The target was trehalose 6-phosphate phosphatase from Haematobacter.

Target sequence: MQISQTPPPVADRDSLADPVAAAEATLRSLPAVSDRWAMFLDIDGTLVDLADSPDGIVVEEGLPARLTRLSGLLGGALALVTGRSLARAEAMFMPARLPIAGLHGAELRGADQPPPPRDYLIAKAGAASFAERTPGVLFEDKGLAFALHYRGLPQAEADVRREMEAALASAGSDFQLQSGKMVAELRPASGDKGTAIAAFLARAPFQGRLPLAIGDDLTDEAMFRSAADRGGRGIRIGPTLEGSAATERLPTPAALRALLAEIVR

Starting nanobody (VHH), numbered sequentially rather than by an antibody scheme: QVQLVETGGGLVQPGGSLKLSCAASGSTSRVLVYGWYRQAPGKQRELVATMTNKGVTSSEDSVKGRFTISRDNAKNTVYLQMNSLKPEDTAVYYCNAWVLSDGPIDYWGQGTQVTVSS

Predicted complex (target, then binder):
């Protein structure tokens, strides 16, 4: 307690630290303990500000170079974990060459991906075969997810729904269906970002390190939980920690970028 | 990445015909489905007809037999031939290109007005 010249008889051991001050302390400590931590960073709403369209995203000049330096500080134990495709995330951060989990962990670079379950692969092959037999229905292979699009044959909606419900029944309770505009997608039921963190932590240079996960939205909750389960920490970017497994917070992507620039001068 | 420009709209009497054109430019080889949509005043945009990159066509029941979607691959142009036009076909007609890239993306033209009245 910094205020105690004469400590009161109260022991405020539950000193609820300001979660923003806690995040600042966590990040500022990294140079001194860099060999103990592995960092996992979301992109949209975390490293970059949100935009109205995918083409409106701006990567702050110098950010890729700072991430490269931060990765060097951490002995290479820094990865991006994003809903964007791996190819798009790479393009955004050129010339930085960082480990990346794209499509919420369905695409991995810099880690081995565990093989998908056999029942999932059977379900995926069935959906692909259905699309081959049904001109106008388009199969989208997303790796650990797949979708049937019926925009070219809107009358196929009921058949696509029936096919994907069968696929879900085959793939099991680790998966869920998500419907959209003329599309049905089968995807993991829980957050893929937690699985992506586990895949990175299984191998050098991440192996043996405590995970520090930083993200801003619901899809990042899986990696916050995974980090906490491993004795690591989570930092949520946004106005509140309500409903989050993260225990630390920064208000904005700009606040995060400023701290990263400070620690890798 | 895909630009679409519609032409061919106008005023026509009931029973008449129009042919709409949609000139596509940019990364058109990536387009998987072209479509025509329409929006009447005060109503939601509704699908009229689609064509896949493999030539599979579909049209809404209300226009089936009267409207035909087609494509000239050499010109990167998609057409909507509209026959036996009715006053209820009055709307702004929009060309759409659908691409799977980093997820599904719709590209829209600015639209062309079709008015069917006596």
């Amino acid at each position: 307690m910094q205020i105690s010249q004469t400590p009161p008889p109260v022991a405020d051991r539950d000193s609820l630290a300001d979660p923003v001050a806690a995040a600042e302390a966590t990040l500022r400590s990294l140079p001194a303990v860099s060999d103990r931590w592995a960092m996992f960073l979301d992109i949209d709403g975390t490293l970059v500000d949100l935009a109205d369209s995918p083409d409106g995203i701006v990567v702050e000049e110098g950010l890729p170079a700072r991430l490269t330096r931060l990765s060097g500080l951490l002995g290479g134990a820094l990865a991006l974990v994003t809903g964007r495709s791996l190819a798009r995330a790479e393009a955004m951060f050129m010339p930085a060459r960082l480990p990346i989990a794209g499509l919420h962990g369905a695409e991995l670079r810099g880690a081995d991906q565990p093989p998908p379950p056999r029942d999932y692969l059977i379900a995926k092959a069935g959906a692909a075969s259905f699309a081959e037999r049904t001109p106008g229905v388009l199969f989208e292979d997303k790796g650990l997810a797949f979708a049937l699009h019926y925009r070219g044959l809107p009358q196929a909606e009921a058949d696509v729904r029936r096919e994907m419900e069968a696929a879900l029944a085959s793939a099991g309770s680790d998966f869920q269906l998500q419907s959209g505009k003329m599309v049905a997608e089968l995807r993991p039921a829980s957050g893929d970002k937690g699985t992506a963190i586990a895949a990175f932590l299984a191998r050098a240079p991440f192996q043996g390190r405590l995970p520090l996960a930083i993200g801003d939205d619901l899809t990042d909750e899986a990696m916050f939980r995974s980090a906490a389960d491993r004795g690591g920490r989570g930092i949520r970017i946004g106005p509140t920690l309500e409903g989050s497994a993260a225990t630390e917070r920064l208000p904005t992507p700009a606040a995060l970028r400023a701290l990263l620039a400070e620690i890798v001068r | 990445q895909v630009q679409l420009v519609e032409t061919g709209g106008g005023l026509v009497q009931p029973g008449g015909s129009l042919k709409l054109s949609c000139a596509a430019s940019g990364s058109t080889s990536r387009v998987l489905v072209y479509g025509w949509y329409r929006q009447a005043p005060g109503k939601q945009r509704e699908l009229v007809a689609t064509m896949t990159n493999k030539g599979v066509t579909s049209s809404e029941d209300s226009v089936k037999g009267r409207f035909t979607i087609s494509r000239d691959n050499a010109k990167n142009t998609v057409y909507l031939q509209m026959n036996s036009l009715k006053p209820e076909d009055t709307a702004v007609y929009y060309c759409n290109a659908w691409v799977l890239s980093d997820g599904p993306i719709d590209y829209w033209g600015q639209g062309t007005q079709v008015t069917v009245s006596s």

Every structure and binding outcome described here was computed, and none was measured.

## Candidate 1: T52R

The replacement T52R, in the binder's CDR2, was predicted to weaken binding greatly compared with the starting design. T52 had rested against target G152, and with arginine in its place the nanobody could no longer be placed on the target with confidence. Glycine has no side chain, so a neighbour can come very close to its backbone. A long, charged arginine probably could not fit where the compact threonine had been. The starting design remained the running best.

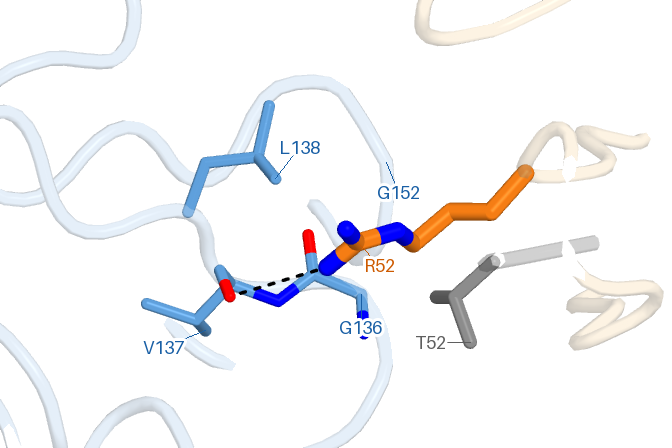
T52R is shown near target G136, V137, L138 and G152, with the old side chain in gray, the new one in orange and the target residues in blue. Each close-up shows one of several predicted models, with close polar atoms joined by dashes; the discussion ignores those that don't recur across predictions.

## Candidate 2: D106E

In CDR3, D106E left predicted binding about the same. Binder D106 had formed a salt bridge with target R151. Glutamate, longer by one methylene group, kept that bridge, lay against R151 and also paired with target K181. The added contacts brought no clear benefit, perhaps because ordering a more flexible side chain offset their value. The replacement was not carried forward.

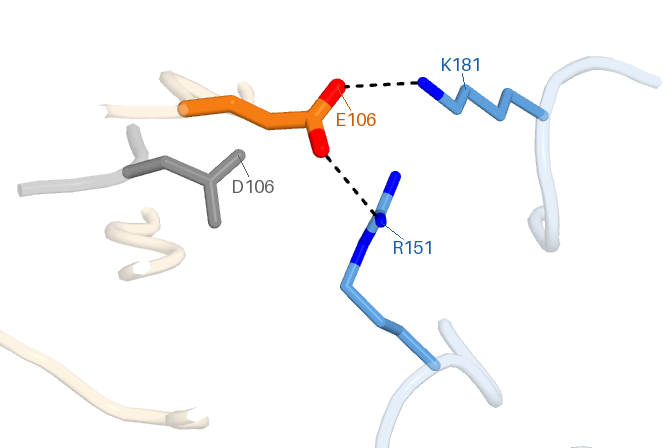
D106E is shown with target R151 and K181.

## Candidate 3: V56R

Binding was predicted to weaken with V56R, in CDR2. Both the valine and the arginine touched target P135, and in the variant the binder's framework residue L47 also met target M182. These contacts did not explain the decline. One possibility is that the nonpolar proline ring suited a small hydrophobic partner, whereas arginine brought a charge that found no counterpart. V56 was retained.

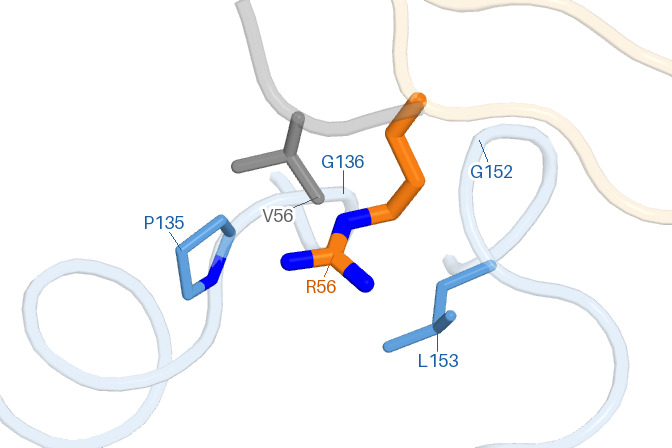
V56R is shown beside target P135, G136, G152 and L153.

## Candidate 4: W98Y

W98Y, an exchange of aromatic residues in CDR3, was predicted to weaken binding. The tryptophan had spanned target L138, H149 and R151. Tyrosine still lay against H149 and R151 and added a hydrogen bond to H149, but it lost contact with L138. The broader indole ring probably supplied hydrophobic coverage that the hydrogen bond could not make up for. The starting design was still the running best.

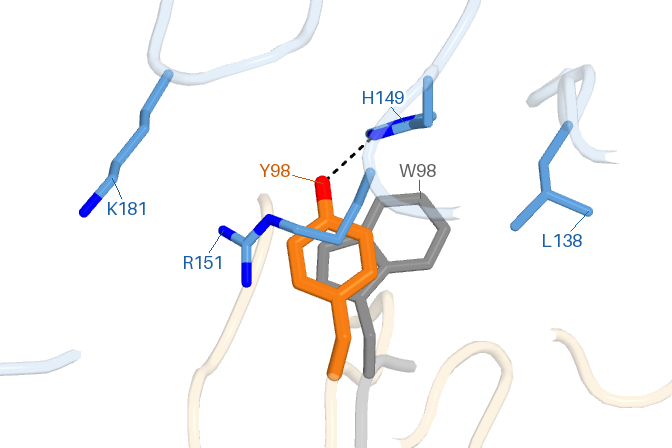
W98Y is shown among target L138, H149, R151 and K181.

## Candidate 5: S101R + I105W

Together, the CDR3 replacements S101R + I105W were predicted to strengthen binding. Neither S101 nor I105 had made a consistent contact with the target. The new R101 leaned on target P54 and formed a salt bridge with target D55, while W105 lay across target D52, S53 and P54.

This stretch of the target offered an acidic group suited to arginine, along with a proline and backbone surface suited to a flat aromatic ring. Engaging it was the likely source of the gain, although the credit could not be divided between the replacements. Both were carried forward in the new running best.

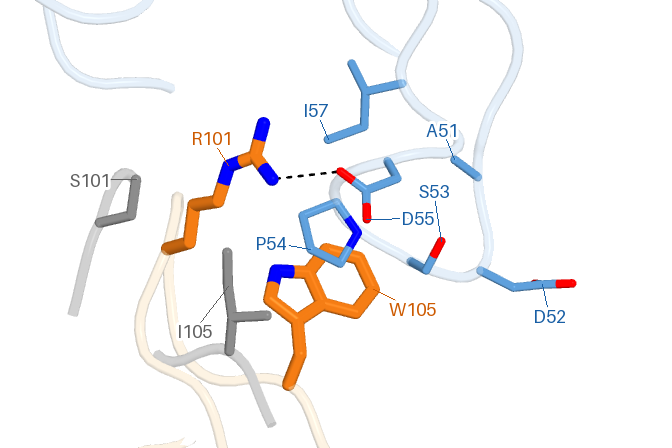
S101R + I105W is shown along target A51, D52, S53, P54, D55 and I57.

## Candidate 6: T50Y

With T50Y in CDR2, binding was predicted to weaken sharply. T50 had only grazed target R151, G152 and P154, and the tyrosine variant gave no reliable binding arrangement. Light contact does not necessarily mean that there is room to grow: the large ring may have crowded this target segment or disturbed neighbouring binder residues. Candidate 5 remained the running best.

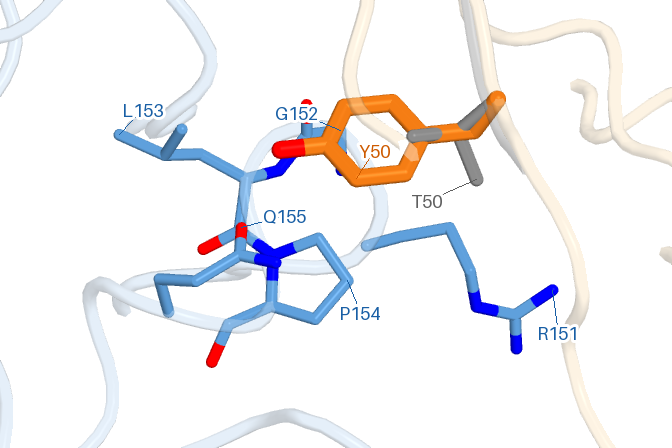
T50Y is shown with the variant laid onto the earlier design's pose, near target R151, G152, L153, P154 and Q155.

## Candidate 7: D102Y

The CDR3 replacement D102Y made no appreciable difference to predicted binding. In the running best, D102 formed salt bridges with target R84 and R88 and also rested against R88. Tyrosine gave up the bridges but touched target P54, I57 and R88, while binder P104 lost its contact with target H149. Wider packing appeared to compensate roughly for the lost charge pairing. With no net gain, D102 stayed.

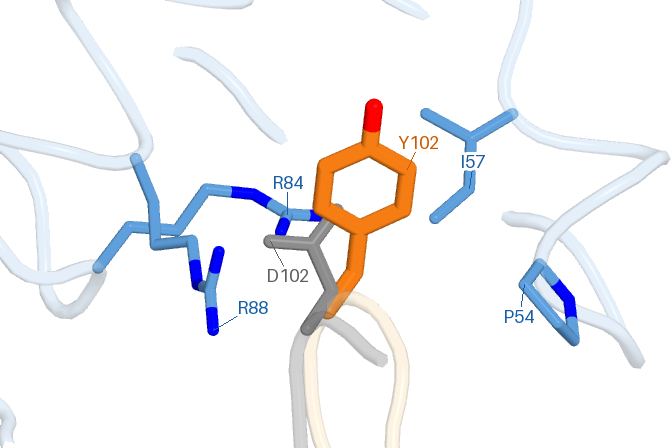
D102Y is shown with target P54, I57, R84 and R88.

## Candidate 8: R101G + W105I

The combination R101G + W105I, in CDR3, was predicted to weaken binding. Glycine gave up R101's contact with target P54 and its salt bridge to target D55, making a backbone hydrogen bond to target R88 instead. Isoleucine, the original residue at binder position 105, reached only P54, where tryptophan had also covered target D52 and S53. Binder P104 parted from target H149 as well.

The result supported the value of R101 and W105 as a pair, without showing which mattered more. The running best kept both.

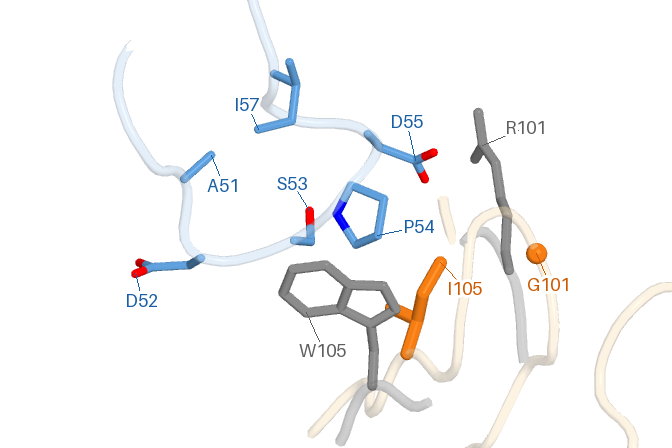
R101G + W105I is shown beside target A51, D52, S53, P54, D55 and I57.

## Candidate 9: S58N

Predicted binding weakened when CDR2 carried S58N. Serine had formed a hydrogen bond with target Q155, and asparagine did so too, so the contacts offered no clear explanation. The larger amide may have made the bond with less favorable geometry, or fitted the available space less well. The replacement was set aside.

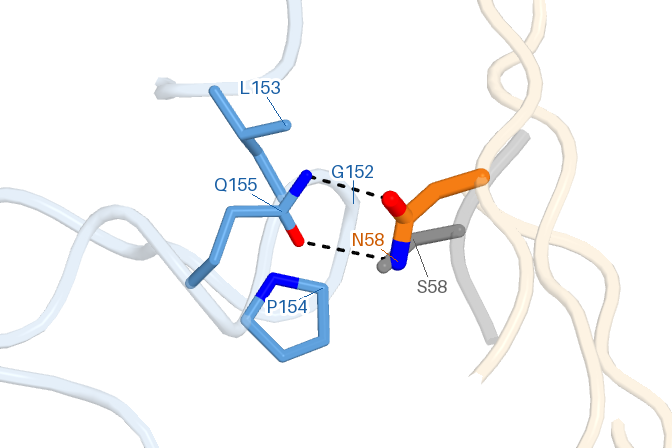
S58N is shown near target G152, L153, P154 and Q155.

## Candidate 10: D102T

D102T, in CDR3, was predicted to weaken binding. Threonine stayed against target R88 but could not reproduce the aspartate's salt bridges with target R84 and R88. Tyrosine had lost the same bridges at no evident cost, yet it had also reached target P54 and I57. Taken together, these candidates suggested that binder position 102 needed either a negative charge or enough added packing to replace it, and threonine offered neither. D102 was kept.

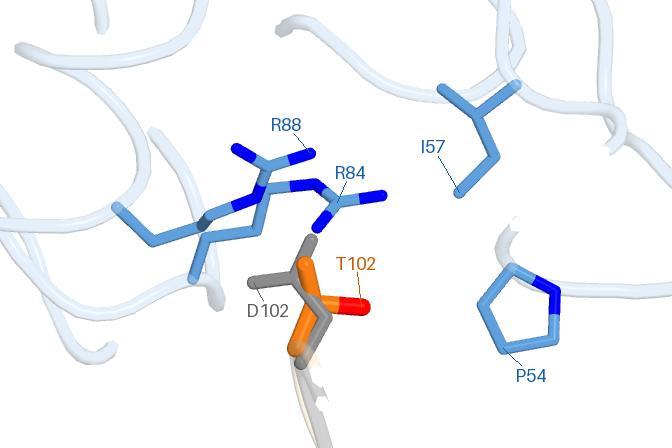
D102T is shown with target P54, I57, R84 and R88.

## Candidate 11: S58L

For S58L, in CDR2, the prediction was a large weakening of binding. Leucine pressed against target P154 and Q155, but its side chain could not form serine's hydrogen bond to Q155. The contact between binder P104 and target H149 also disappeared.

Asparagine had kept the bond and suffered less, so both size and polarity seemed to matter at binder position 58. Serine, small and able to hydrogen-bond, remained in the running best.

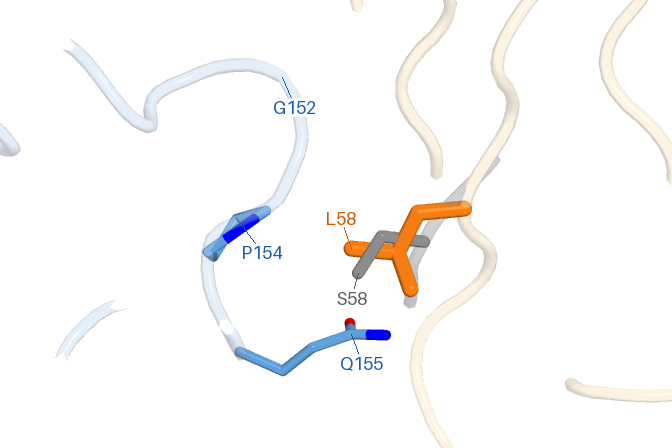
S58L is shown next to target G152, P154 and Q155.

## Candidate 12: P104E

The CDR3 replacement P104E was predicted to strengthen binding. Proline had touched target H149, and glutamate preserved that contact while adding a salt bridge to target R151. Nearby, binder D102 gained a contact with target I57.

R151 was already paired with binder D106, and a further carboxylate plausibly improved the charge match around it. Removing proline may also have let the loop settle differently. P104E joined S101R + I105W in the new running best.

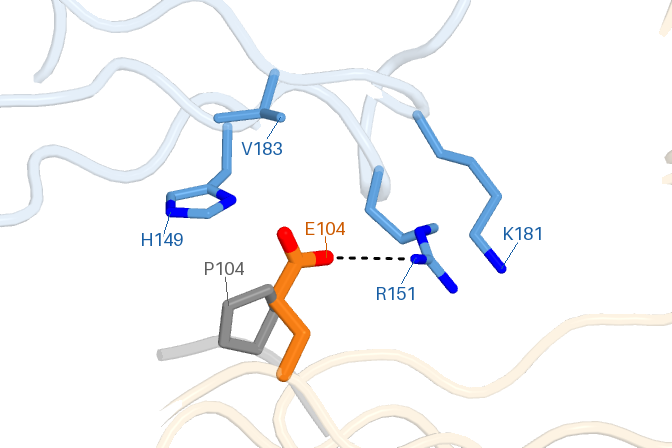
P104E is shown among target H149, R151, K181 and V183.

## Candidate 13: R30S + W105I

R30S + W105I, which altered CDR1 and CDR3 together, was predicted to weaken binding. In the running best, R30 formed a salt bridge with target D55, whereas serine made no lasting target contact. W105 by then covered target A51, D52, S53 and P54, of which isoleucine retained only P54.

Elsewhere, binder R101 lost its packing against P54, and binder D102 lost contact with target I57. A new hydrogen bond from binder T50 to the backbone of target G152 did not make up the difference. Thinner coverage of the target from A51 to I57 was the likely cause, though neither replacement was tested alone. Candidate 12 remained the running best.

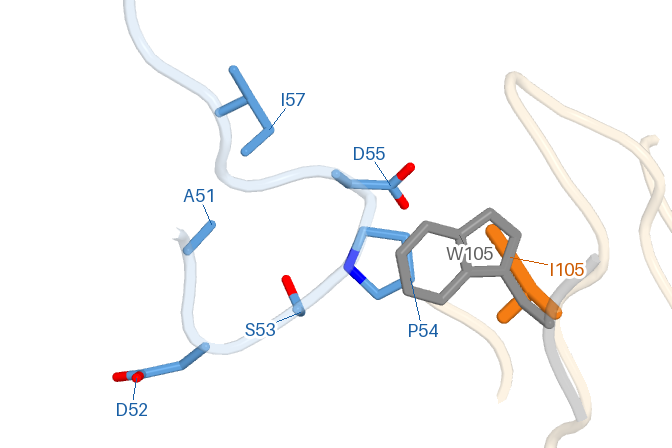
W105I is shown along target A51, D52, S53, P54, D55 and I57.

## Candidate 14: L32N

Binding was predicted to strengthen with L32N, in CDR1. Leucine only brushed target L138 in the running best, and asparagine did the same, so the contacts did not account for the gain. A polar side chain might have suited a partly exposed position or favored a useful loop shape, but this was conjecture. L32N was carried forward into the running best.

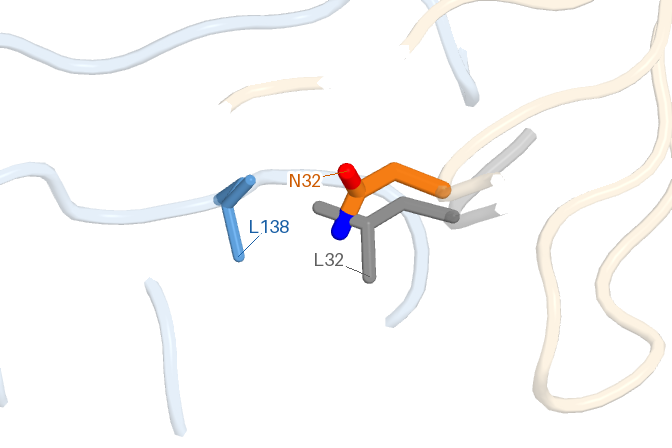
L32N is shown beside target L138.

## Candidate 15: T50D

T50D, in CDR2, was predicted to weaken binding. Threonine had lightly touched target R151, G152 and P154, whereas aspartate formed a hydrogen bond with target S85 as the nanobody shifted on the target. In that arrangement, binder L47 lost contact with target P154, and binder S58 lost its hydrogen bond to target Q155.

Since both tyrosine and aspartate had upset the modelled pose, a small, uncharged residue at binder position 50 probably helped this face of the nanobody stay seated. T50 was retained.

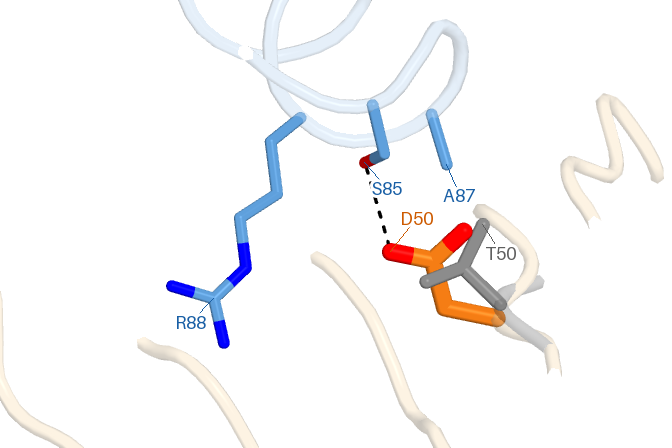
T50D is shown with the old binder laid onto the new pose, near target S85, A87 and R88.

## The resulting design

The best design overall was candidate 14, which carried L32N + S101R + P104E + I105W. Together these replacements were predicted to strengthen binding greatly over the starting nanobody, and the interface was modelled with moderate confidence.

Final sequence: QVQLVETGGGLVQPGGSLKLSCAASGSTSRVNVYGWYRQAPGKQRELVATMTNKGVTSSEDSVKGRFTISRDNAKNTVYLQMNSLKPEDTAVYYCNAWVLRDGEWDYWGQGTQVTVSS

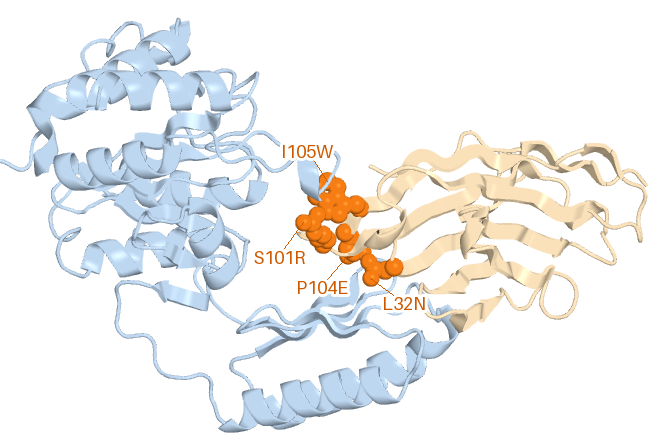
The whole final complex is shown with the target in pale blue, the binder in pale orange and the side chains that differ from the start as orange spheres.

## What the predictions favored

CDR3 carried most of the modelled interface. The predictions favored a broad aromatic side chain at binder position 98, where tryptophan covered target L138, H149 and R151. Beside it, binder L100, which was never varied, met target L138, E140 and H149. Acidic residues at binder positions 104 and 106 suited target R151, with aspartate and glutamate about equal at 106. Binder D102 matched target R84 and R88, although tyrosine served about as well.

Along the target stretch from A51 to I57, the predictions favored binder W105 for packing, together with binder R101 and R30 for pairing with target D55. These residues were tested only in combinations. Asparagine was preferred over leucine at binder position 32, for reasons that remained unclear.

Near target G152 to Q155, the preference was for small, uncharged side chains: binder T50, T52 and the hydrogen-bonding S58. Binder V56 supplied a compact nonpolar partner for target P135, and the unvaried framework residue L47 lay against target P154 and M182.

The predictions argued against bulk or charge at binder position 50, arginine at 52 or 56, and larger side chains at 58. They also disfavored shrinking W98, trimming W105 together with R101 or R30, and removing the charge of D102 without adding packing in its place.